The target is Imm1, an immunity protein from Clostridium, or possibly a single domain of it. Its binding site spans a set of strands, the N-terminus and neighbouring loops, where hydrophobic side chains lie among charged ones.

Target sequence: MDFSSLVLMEVDPKDKKFLRELGSYEVSQGAEYITKFYCDGSDIFINFQTDRDVEDWEYSAIFYVFSKEAFANNGYKIEDKDDEYNPSWIVSFPYTEDREEIQKNLDLIGEIIESSLKDAYKEILGKEEEYK

Starting design, a helical minibinder of 94 residues: NPEVDAEIETQIKYFFMKEGLGGRLDEVKDRISDKLIKIIYKMSKEKQQKLLIKFQNMADDPSLSENERIIYETLAEVLFYLISKIVADYLAKQ

Co-folded model of the target and the binder:
Amino acid sequence: MDFSSLVLMEVDPKDKKFLRELGSYEVSQGAEYITKFYCDGSDIFINFQTDRDVEDWEYSAIFYVFSKEAFANNGYKIEDKDDEYNPSWIVSFPYTEDREEIQKNLDLIGEIIESSLKDAYKEILGKEEEYK
Amino acid sequence: NPEVDAEIETQIKYFFMKEGLGGRLDEVKDRISDKLIKIIYKMSKEKQQKLLIKFQNMADDPSLSENERIIYETLAEVLFYLISKIVADYLAKQ
């Protein structure tokens, strides 16, 4: 599937149910990894995961080697989401009404997602016996 | 039109059940059929949002069985995904 935009979906902070659309944003690098783009009224969240199904050993290996440093260095929060079939994460930053700032953050986060996952894939090469 | 809306909902549930989809978005997102995508994208934005809210409410409906609630939870996640991640090639052809 080819994607050209993401719609920011506002959700209720307590039950996470959809409230309304907040706007549409362009996507570039990293779009194929992004599974959810939403706002709870205070923060914007981006859920992302591997772009393919992983083997059982890869699940642990990717979580272990995945670097969160680039997210933190740019002021983003990031947490593991270990309740999915594939390795997944949630990135967040404060919501503002400044559409251009949201677009800039989405672009940078997409770039960091792509580079961080490609680096993780490269790092686990040949390590199957370590993670079984 | 309520009768058309009910038929579309039934077709969505049918495709979802036929694909063996349940539980988690990442188990299903790569298997979402082109037919399901076309059905959803032909709906108006207002109808898409109304259906999403309906599925989310049914996922929490205590009068339904737990298995039914899980199905609606997954349907809601799939619909949330398709509404949020706009597929340019399908929209350009409409």

All structures here are generated by a model, and all effects on binding are predicted from them rather than measured. In the starting complex, binder helix 4 lies against target Val7, Met9 and Lys36, helix 3 faces target Lys17, Phe18 and Glu21, and helix 2 reaches target Tyr85. Each variant carries substitutions in the binder and is compared with the template, the best design so far, which it replaces only if it does better.

The combination E27W, K45N, L52V and D89W is predicted to weaken binding greatly. In the template, Lys45 forms a salt bridge with target Glu21 and Leu52 rests against target Phe18. A neutral asparagine and a shorter valine may sacrifice both interactions, but the variant cannot be placed reliably on the target.

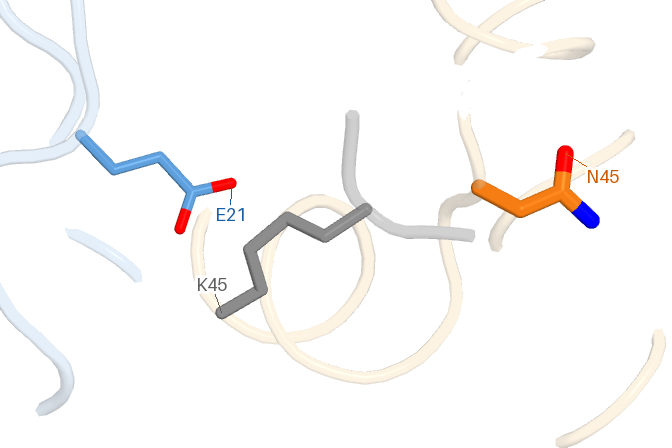
K45N beside target Glu21, overlaid on the template's pose, with the old side chain gray, the new one orange and the target blue. In every panel, a dashed line is a polar contact in that particular model; only those that persist from model to model count as bonds in the text.

In the variant with D26F, Q49S, L52F and S84N, the modelled interaction is much weaker. The original residues touch several parts of the site, including Asp26, which hydrogen-bonds to the backbone of target Tyr85 and Asn86. No dependable complex emerges, so the cause remains open.

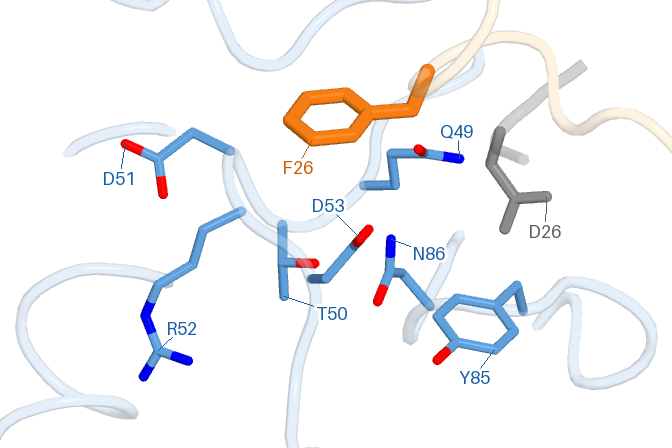
D26F near target Asp53, Tyr85 and Asn86.

Relative to the template, K45V, L52A, N57S and F80Y give a far poorer predicted binder, of uncertain placement. Alanine offers less surface to target Phe18, and tyrosine adds a hydroxyl where Phe80 meets target Met9, Val11 and Lys36. Either could contribute, as could removing the charge of Lys45.

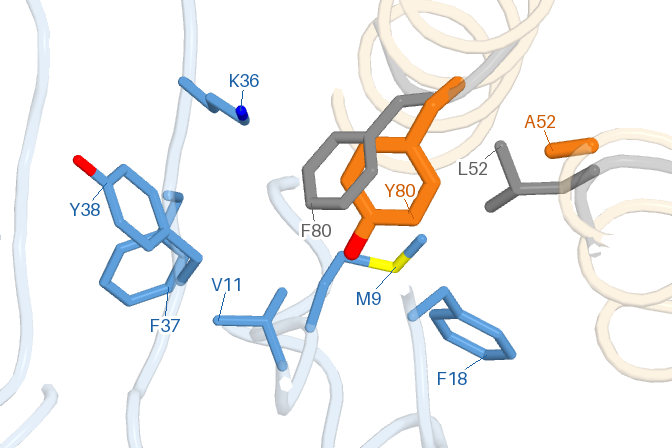
F80Y and L52A overlaid on the template's pose, near target Met9, Val11, Phe18 and Lys36.

Together, Q56A, S84I, I86W and A88Q sharply weaken computed binding. All the replaced residues hydrogen-bond to the target's backbone, with Ser84 pairing with target Val7. Bulkier side chains may obstruct this close approach, although there is no trustworthy pose to confirm it.

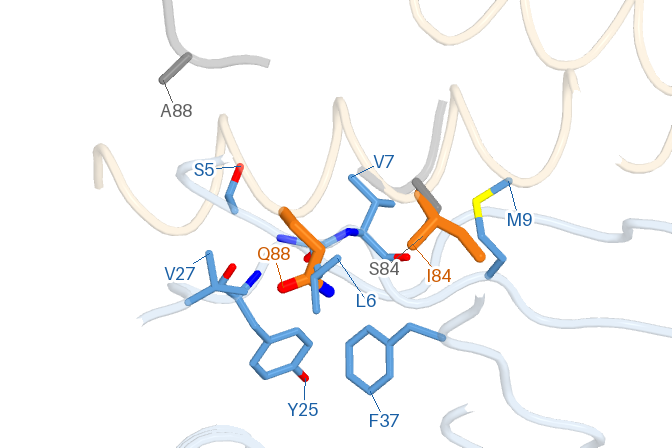
S84I and A88Q overlaid on the template's pose, near target Ser5, Val7 and Met9.

With K45Y, F80L, S84L and K85H, the predicted interaction is severely weakened and its geometry is unresolved. The template's Lys85 lies along target Phe3 and Leu6 and hydrogen-bonds to the backbone of target Ala31 and Ile34. Histidine probably lacks the reach for this, though its effect is not isolated.

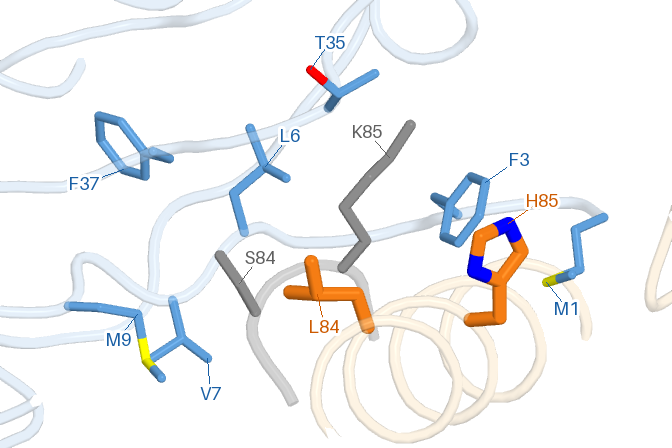
K85H and S84L overlaid on the template's pose, near target Phe3, Leu6, Val7 and Met9.

The substitutions K29L, Q49E, I86G and A88Q yield a roughly equivalent predicted binder and are not retained. Glu49 stays against target Phe18 and Glu21, despite sharing the latter's charge. Gly86 loses the backbone pairing with target Ser4 and Ser5, while Gln88 trades a bond to target Asp2 for one to target Ser5. A new salt bridge from binder Arg24 to target Asp53 may offset the losses.

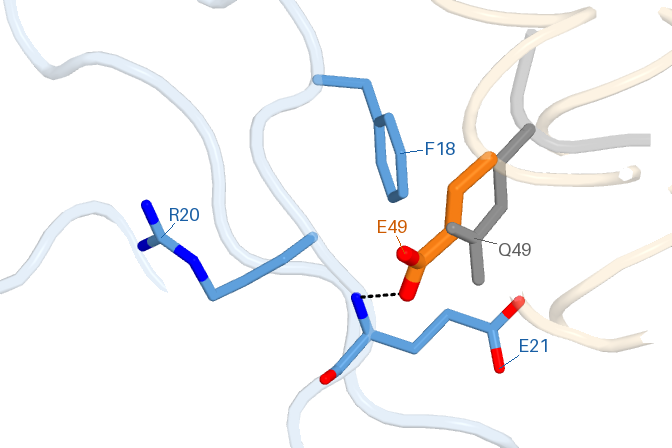
Q49E beside target Phe18, Arg20 and Glu21.

Introducing L25F, Q56F, D60S and A88K is expected to weaken binding greatly. Phenylalanine cannot make a side-chain hydrogen bond to the backbone of target Phe18, and serine cannot keep the salt bridge to target Lys17. These are only possible causes, since the model finds no convincing arrangement.

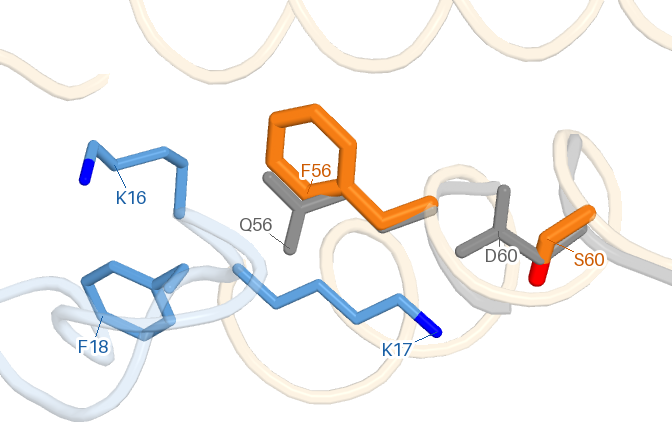
Q56F and D60S overlaid on the template's pose, near target Lys16, Lys17 and Phe18.

In the N57K and I86L variant, the computed interaction is weakened. Asn57 hydrogen-bonds to target Lys17, whereas Lys57 hardly reaches it. Leu86 loses its hold on target Ser4, Ser5 and Val7, but the Gly86 variant tolerates a similar loss, which suggests that repulsion between the lysines contributes.

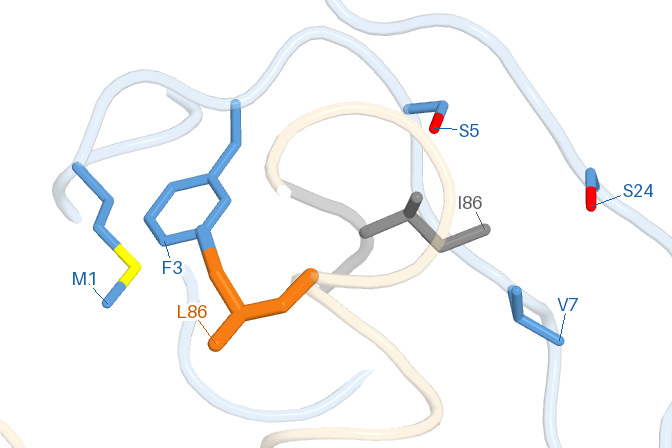
I86L near target Phe3, Ser5 and Val7.

Compared with the template, Q49Y, L82F, S84T and I86N make a better predicted binder, which becomes the new template. Tyr49 keeps the hydrogen bond to target Glu21 and offers an aromatic ring to target Phe18. Thr84 preserves the backbone pairing with target Val7 while shifting its packing from target Met9 to Lys36 and Phe37. Asn86 hydrogen-bonds to target Ser5, Phe82 makes no lasting contact, and binder Tyr90 settles against the target's N-terminus. The gain cannot be assigned to any one substitution.

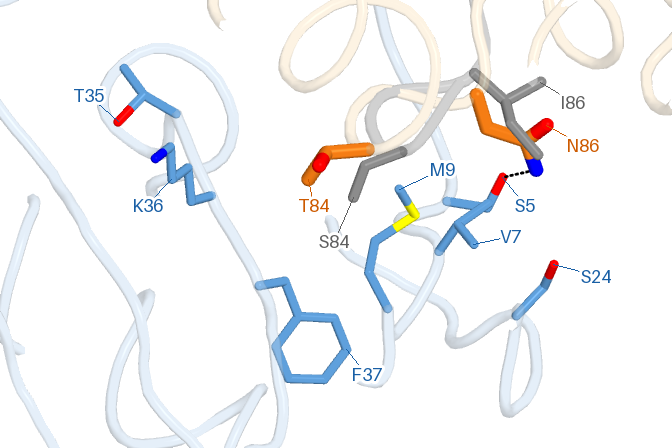
S84T and I86N near target Ser5, Val7, Lys36 and Phe37.

The set Y49F, I53E, F80W and I83M weakens predicted binding. Trp80 gains contact with target Tyr38 and Met83 with target Phe18, but Phe49 lacks the hydroxyl that bonds to target Glu21, and Glu53 leaves target Phe18. The added hydrophobic contact apparently fails to repay these losses.

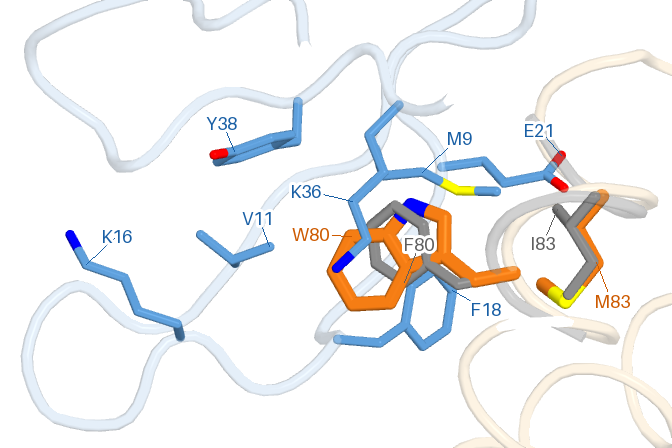
F80W and I83M near target Met9, Phe18 and Tyr38.

In the M17E and I53Q variant, the modelled interaction is strengthened, and both substitutions are carried forward. Like isoleucine, Gln53 lies against target Phe18, but its amide also hydrogen-bonds to that residue's backbone. This is the more direct explanation, since Glu17 has no steady partner here, although the two are not tested separately.

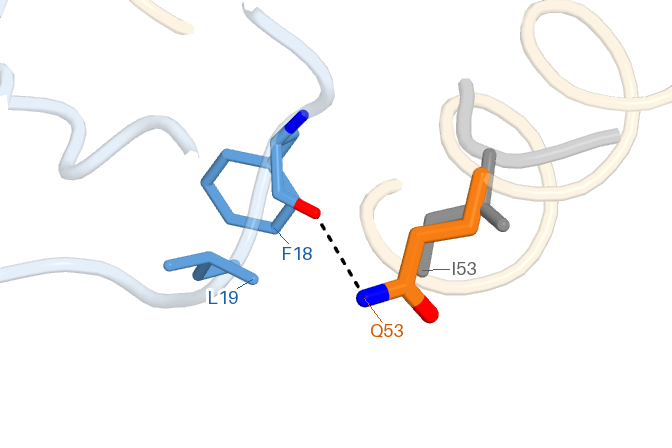
I53Q beside target Phe18 and Leu19.

Against this template, Y49F, E77Y, F80L and L91M produce a much poorer predicted binder with no reliable pose. They remove the hydroxyl that bonds to target Glu21, the charge that pairs with target Lys36 and the ring that covers target Met9 and Val11. These losses plausibly compound one another.

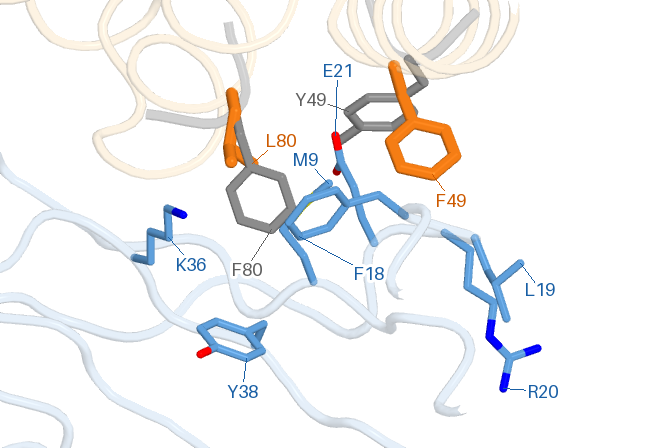
Y49F and F80L near target Met9, Phe18, Glu21 and Lys36.

The pair D34E and D60S has essentially no effect on computed binding, and the template stands. Position 34 makes no steady contact, while Ser60 replaces the salt bridge to target Lys17 with a hydrogen bond. Binder Glu77 also loses its bridge to target Lys36, so neither ion pair appears indispensable.

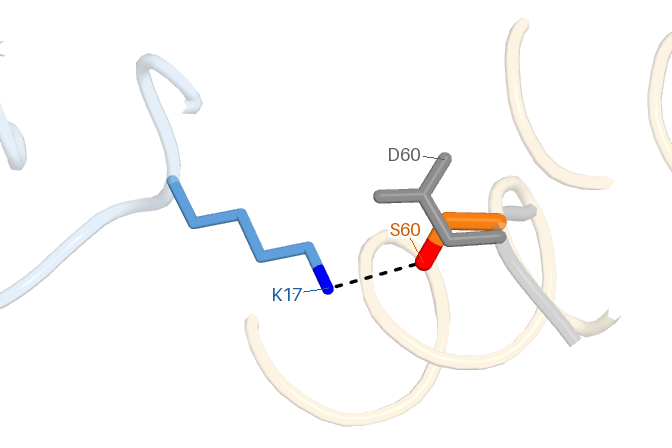
D60S beside target Lys17.

With D26W, F80I, T84N and K85S, the predicted interaction is greatly weakened. Trp26 stays on target Tyr85 and Asn84 even adds hydrogen bonds, but Ile80 loses target Val11 and Tyr38, and Ser85 gives up the bonds to target Ala31 and Ile34. The shorter side chains at 80 and 85 are likely contributors.

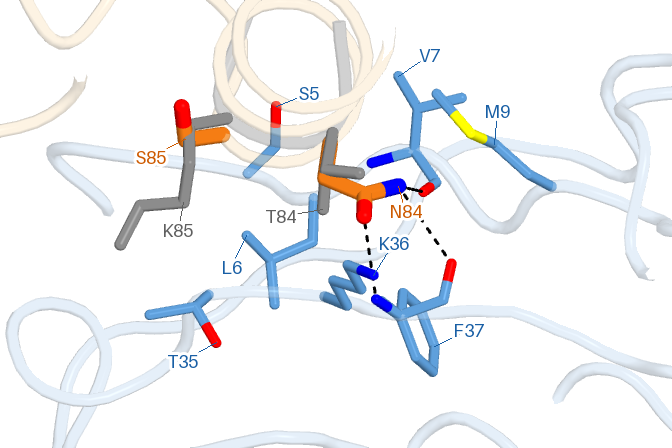
T84N and K85S near target Ser5, Leu6, Val7 and Phe37.

Relative to the template, V4I, G23D, N57D and A88Q give a far better predicted binder, and all are adopted. Asp57 turns the hydrogen bond with target Lys17 into a salt bridge, consistent with the poorer result for lysine at this position. Helix 1 also engages: Glu3, Ile4 and Glu7 gather around target Met1, and binder Lys13 pairs with target Asp53, while helix 2 loses contacts with target Tyr85. Asp23 and Gln88 have no steady partners, so the gain probably reflects the new charge pairing and helix 1 packing.

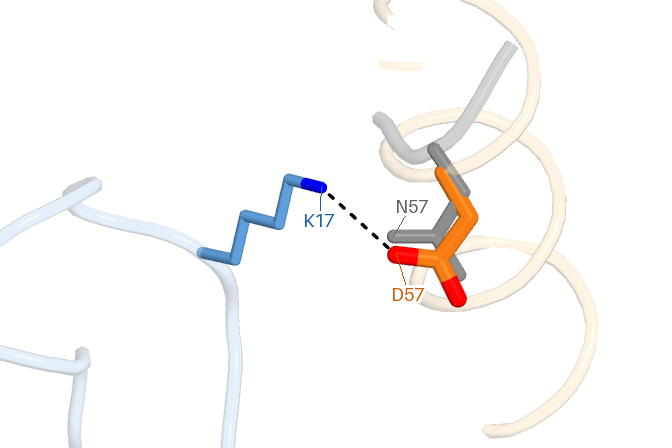
N57D beside target Lys17.

Combining Y14F, E17Q, N86S and Y90E sharply weakens modelled binding. In the template, Tyr14 hydrogen-bonds to target Asp53 and Asn86 and, with Glu17, rests on target Tyr85. Phe14 and Gln17 keep none of this, and binder Lys13 loses its salt bridge. Ser86 and Glu90 still bond to target Ser5 and Ser4, so loosening of helix 1 seems the likelier cause.

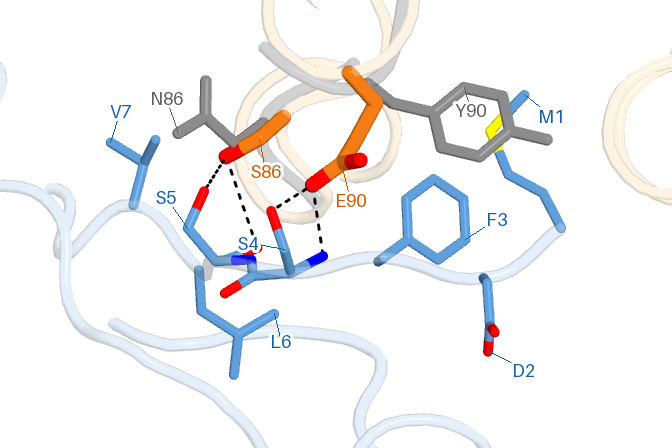
Y90E and N86S along target residues Met1 to Val7.

In the Y49N and I83R variant, the computed interaction is much weaker. The contacts do not explain this, as Asn49 keeps the same partners and Arg83 adds a salt bridge to target Glu21. Losing aromatic surface, or placing a charge against target Met9, may be costly.

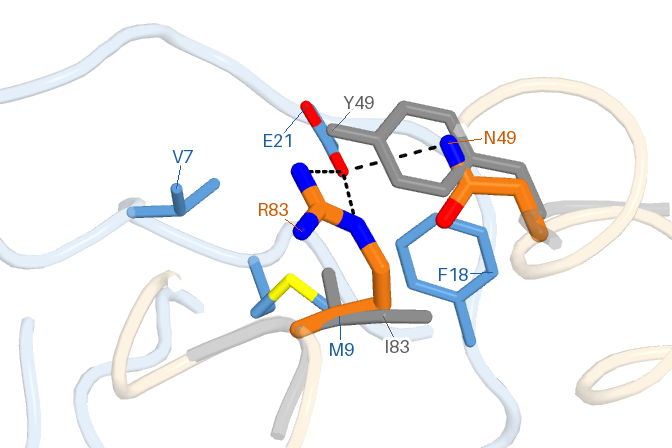
Y49N and I83R near target Met9, Phe18 and Glu21.

The substitutions Y14R, Q53I, T84M and N86P make a far poorer predicted binder. Arg14 exchanges the tyrosine's network for a salt bridge to target Asp53. Ile53 loses the bonds to the backbone of target Phe18 and Leu19, Met84 no longer pairs with target Val7, and Pro86 only grazes target Ser5. This widespread loss of hydrogen bonds probably underlies the decline.

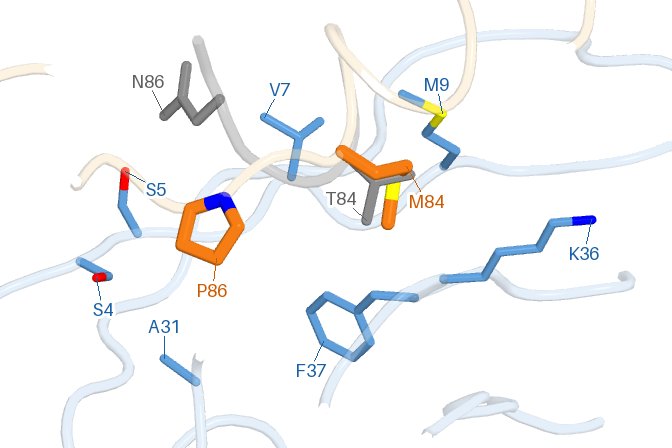
T84M and N86P near target Ser5, Val7, Met9 and Phe37.

T10K with Q53R leaves predicted binding about unchanged, and the template is kept. Lys10 finds no steady partner. Arg53 still bonds to the backbone of target Phe18 and now leans on target Lys17, suggesting that another long hydrogen-bond donor can stand in for glutamine.

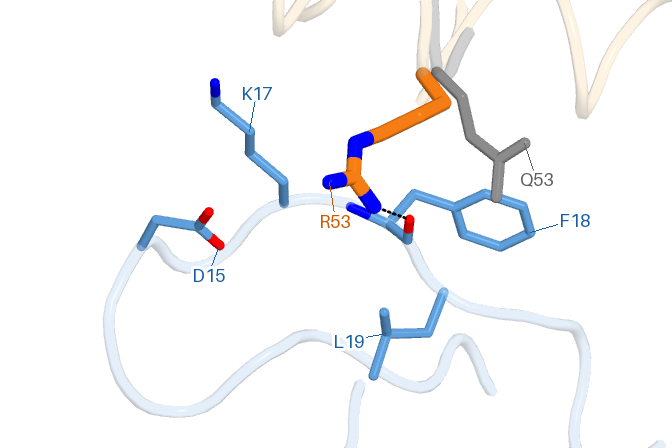
Q53R near target Lys17, Phe18 and Leu19.

The best design overall carries V4I, M17E, G23D, Q49Y, I53Q, N57D, L82F, S84T, I86N and A88Q, and is predicted to bind far better than the start, with a confidently modelled interface.

Its sequence is: NPEIDAEIETQIKYFFEKEGLGDRLDEVKDRISDKLIKIIYKMSKEKQYKLLQKFQDMADDPSLSENERIIYETLAEVLFYFITKNVQDYLAKQ

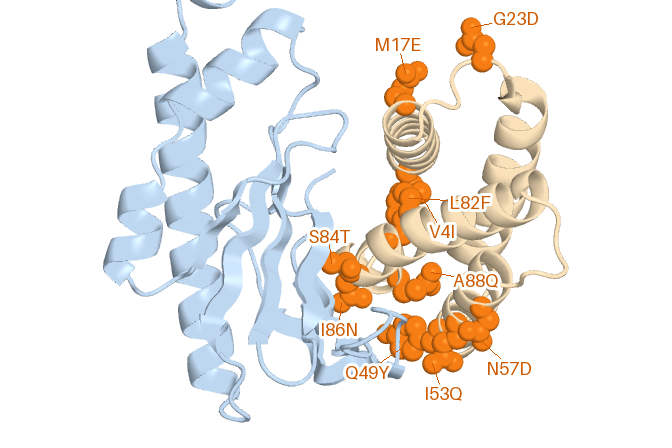
The whole final complex, with the target pale blue, the binder pale orange and the side chains that differ from the start as orange spheres.

The predictions favor a binder anchored on the target's strands by helix 4, though substitutions always come in groups and each preference is therefore an inference. Phe80 and Ile83 supply hydrophobic cover for target Met9, a compact Thr84 allows backbone pairing with target Val7, and the long Lys85 reaches the backbone of target Ala31 and Ile34. Just beyond, a polar Asn86 meets target Ser5 and an aromatic Tyr90 covers the target's N-terminus.

On helix 3, the favored residues are Tyr49 and Leu52 against target Phe18, a glutamine or arginine at 53 to bond with its backbone, and aspartate at 57 opposite target Lys17, while position 60 accepts serine as well as aspartate. On helix 1, they are a hydrophobic Ile4 against target Met1, and Lys13 and Tyr14 facing target Asp53. The predictions disfavor variants that replace Phe80, Leu52 or Tyr14, enlarge position 84 beyond threonine, shorten Lys85, or put a positive charge at 57 or 83, even when new contacts appear in return.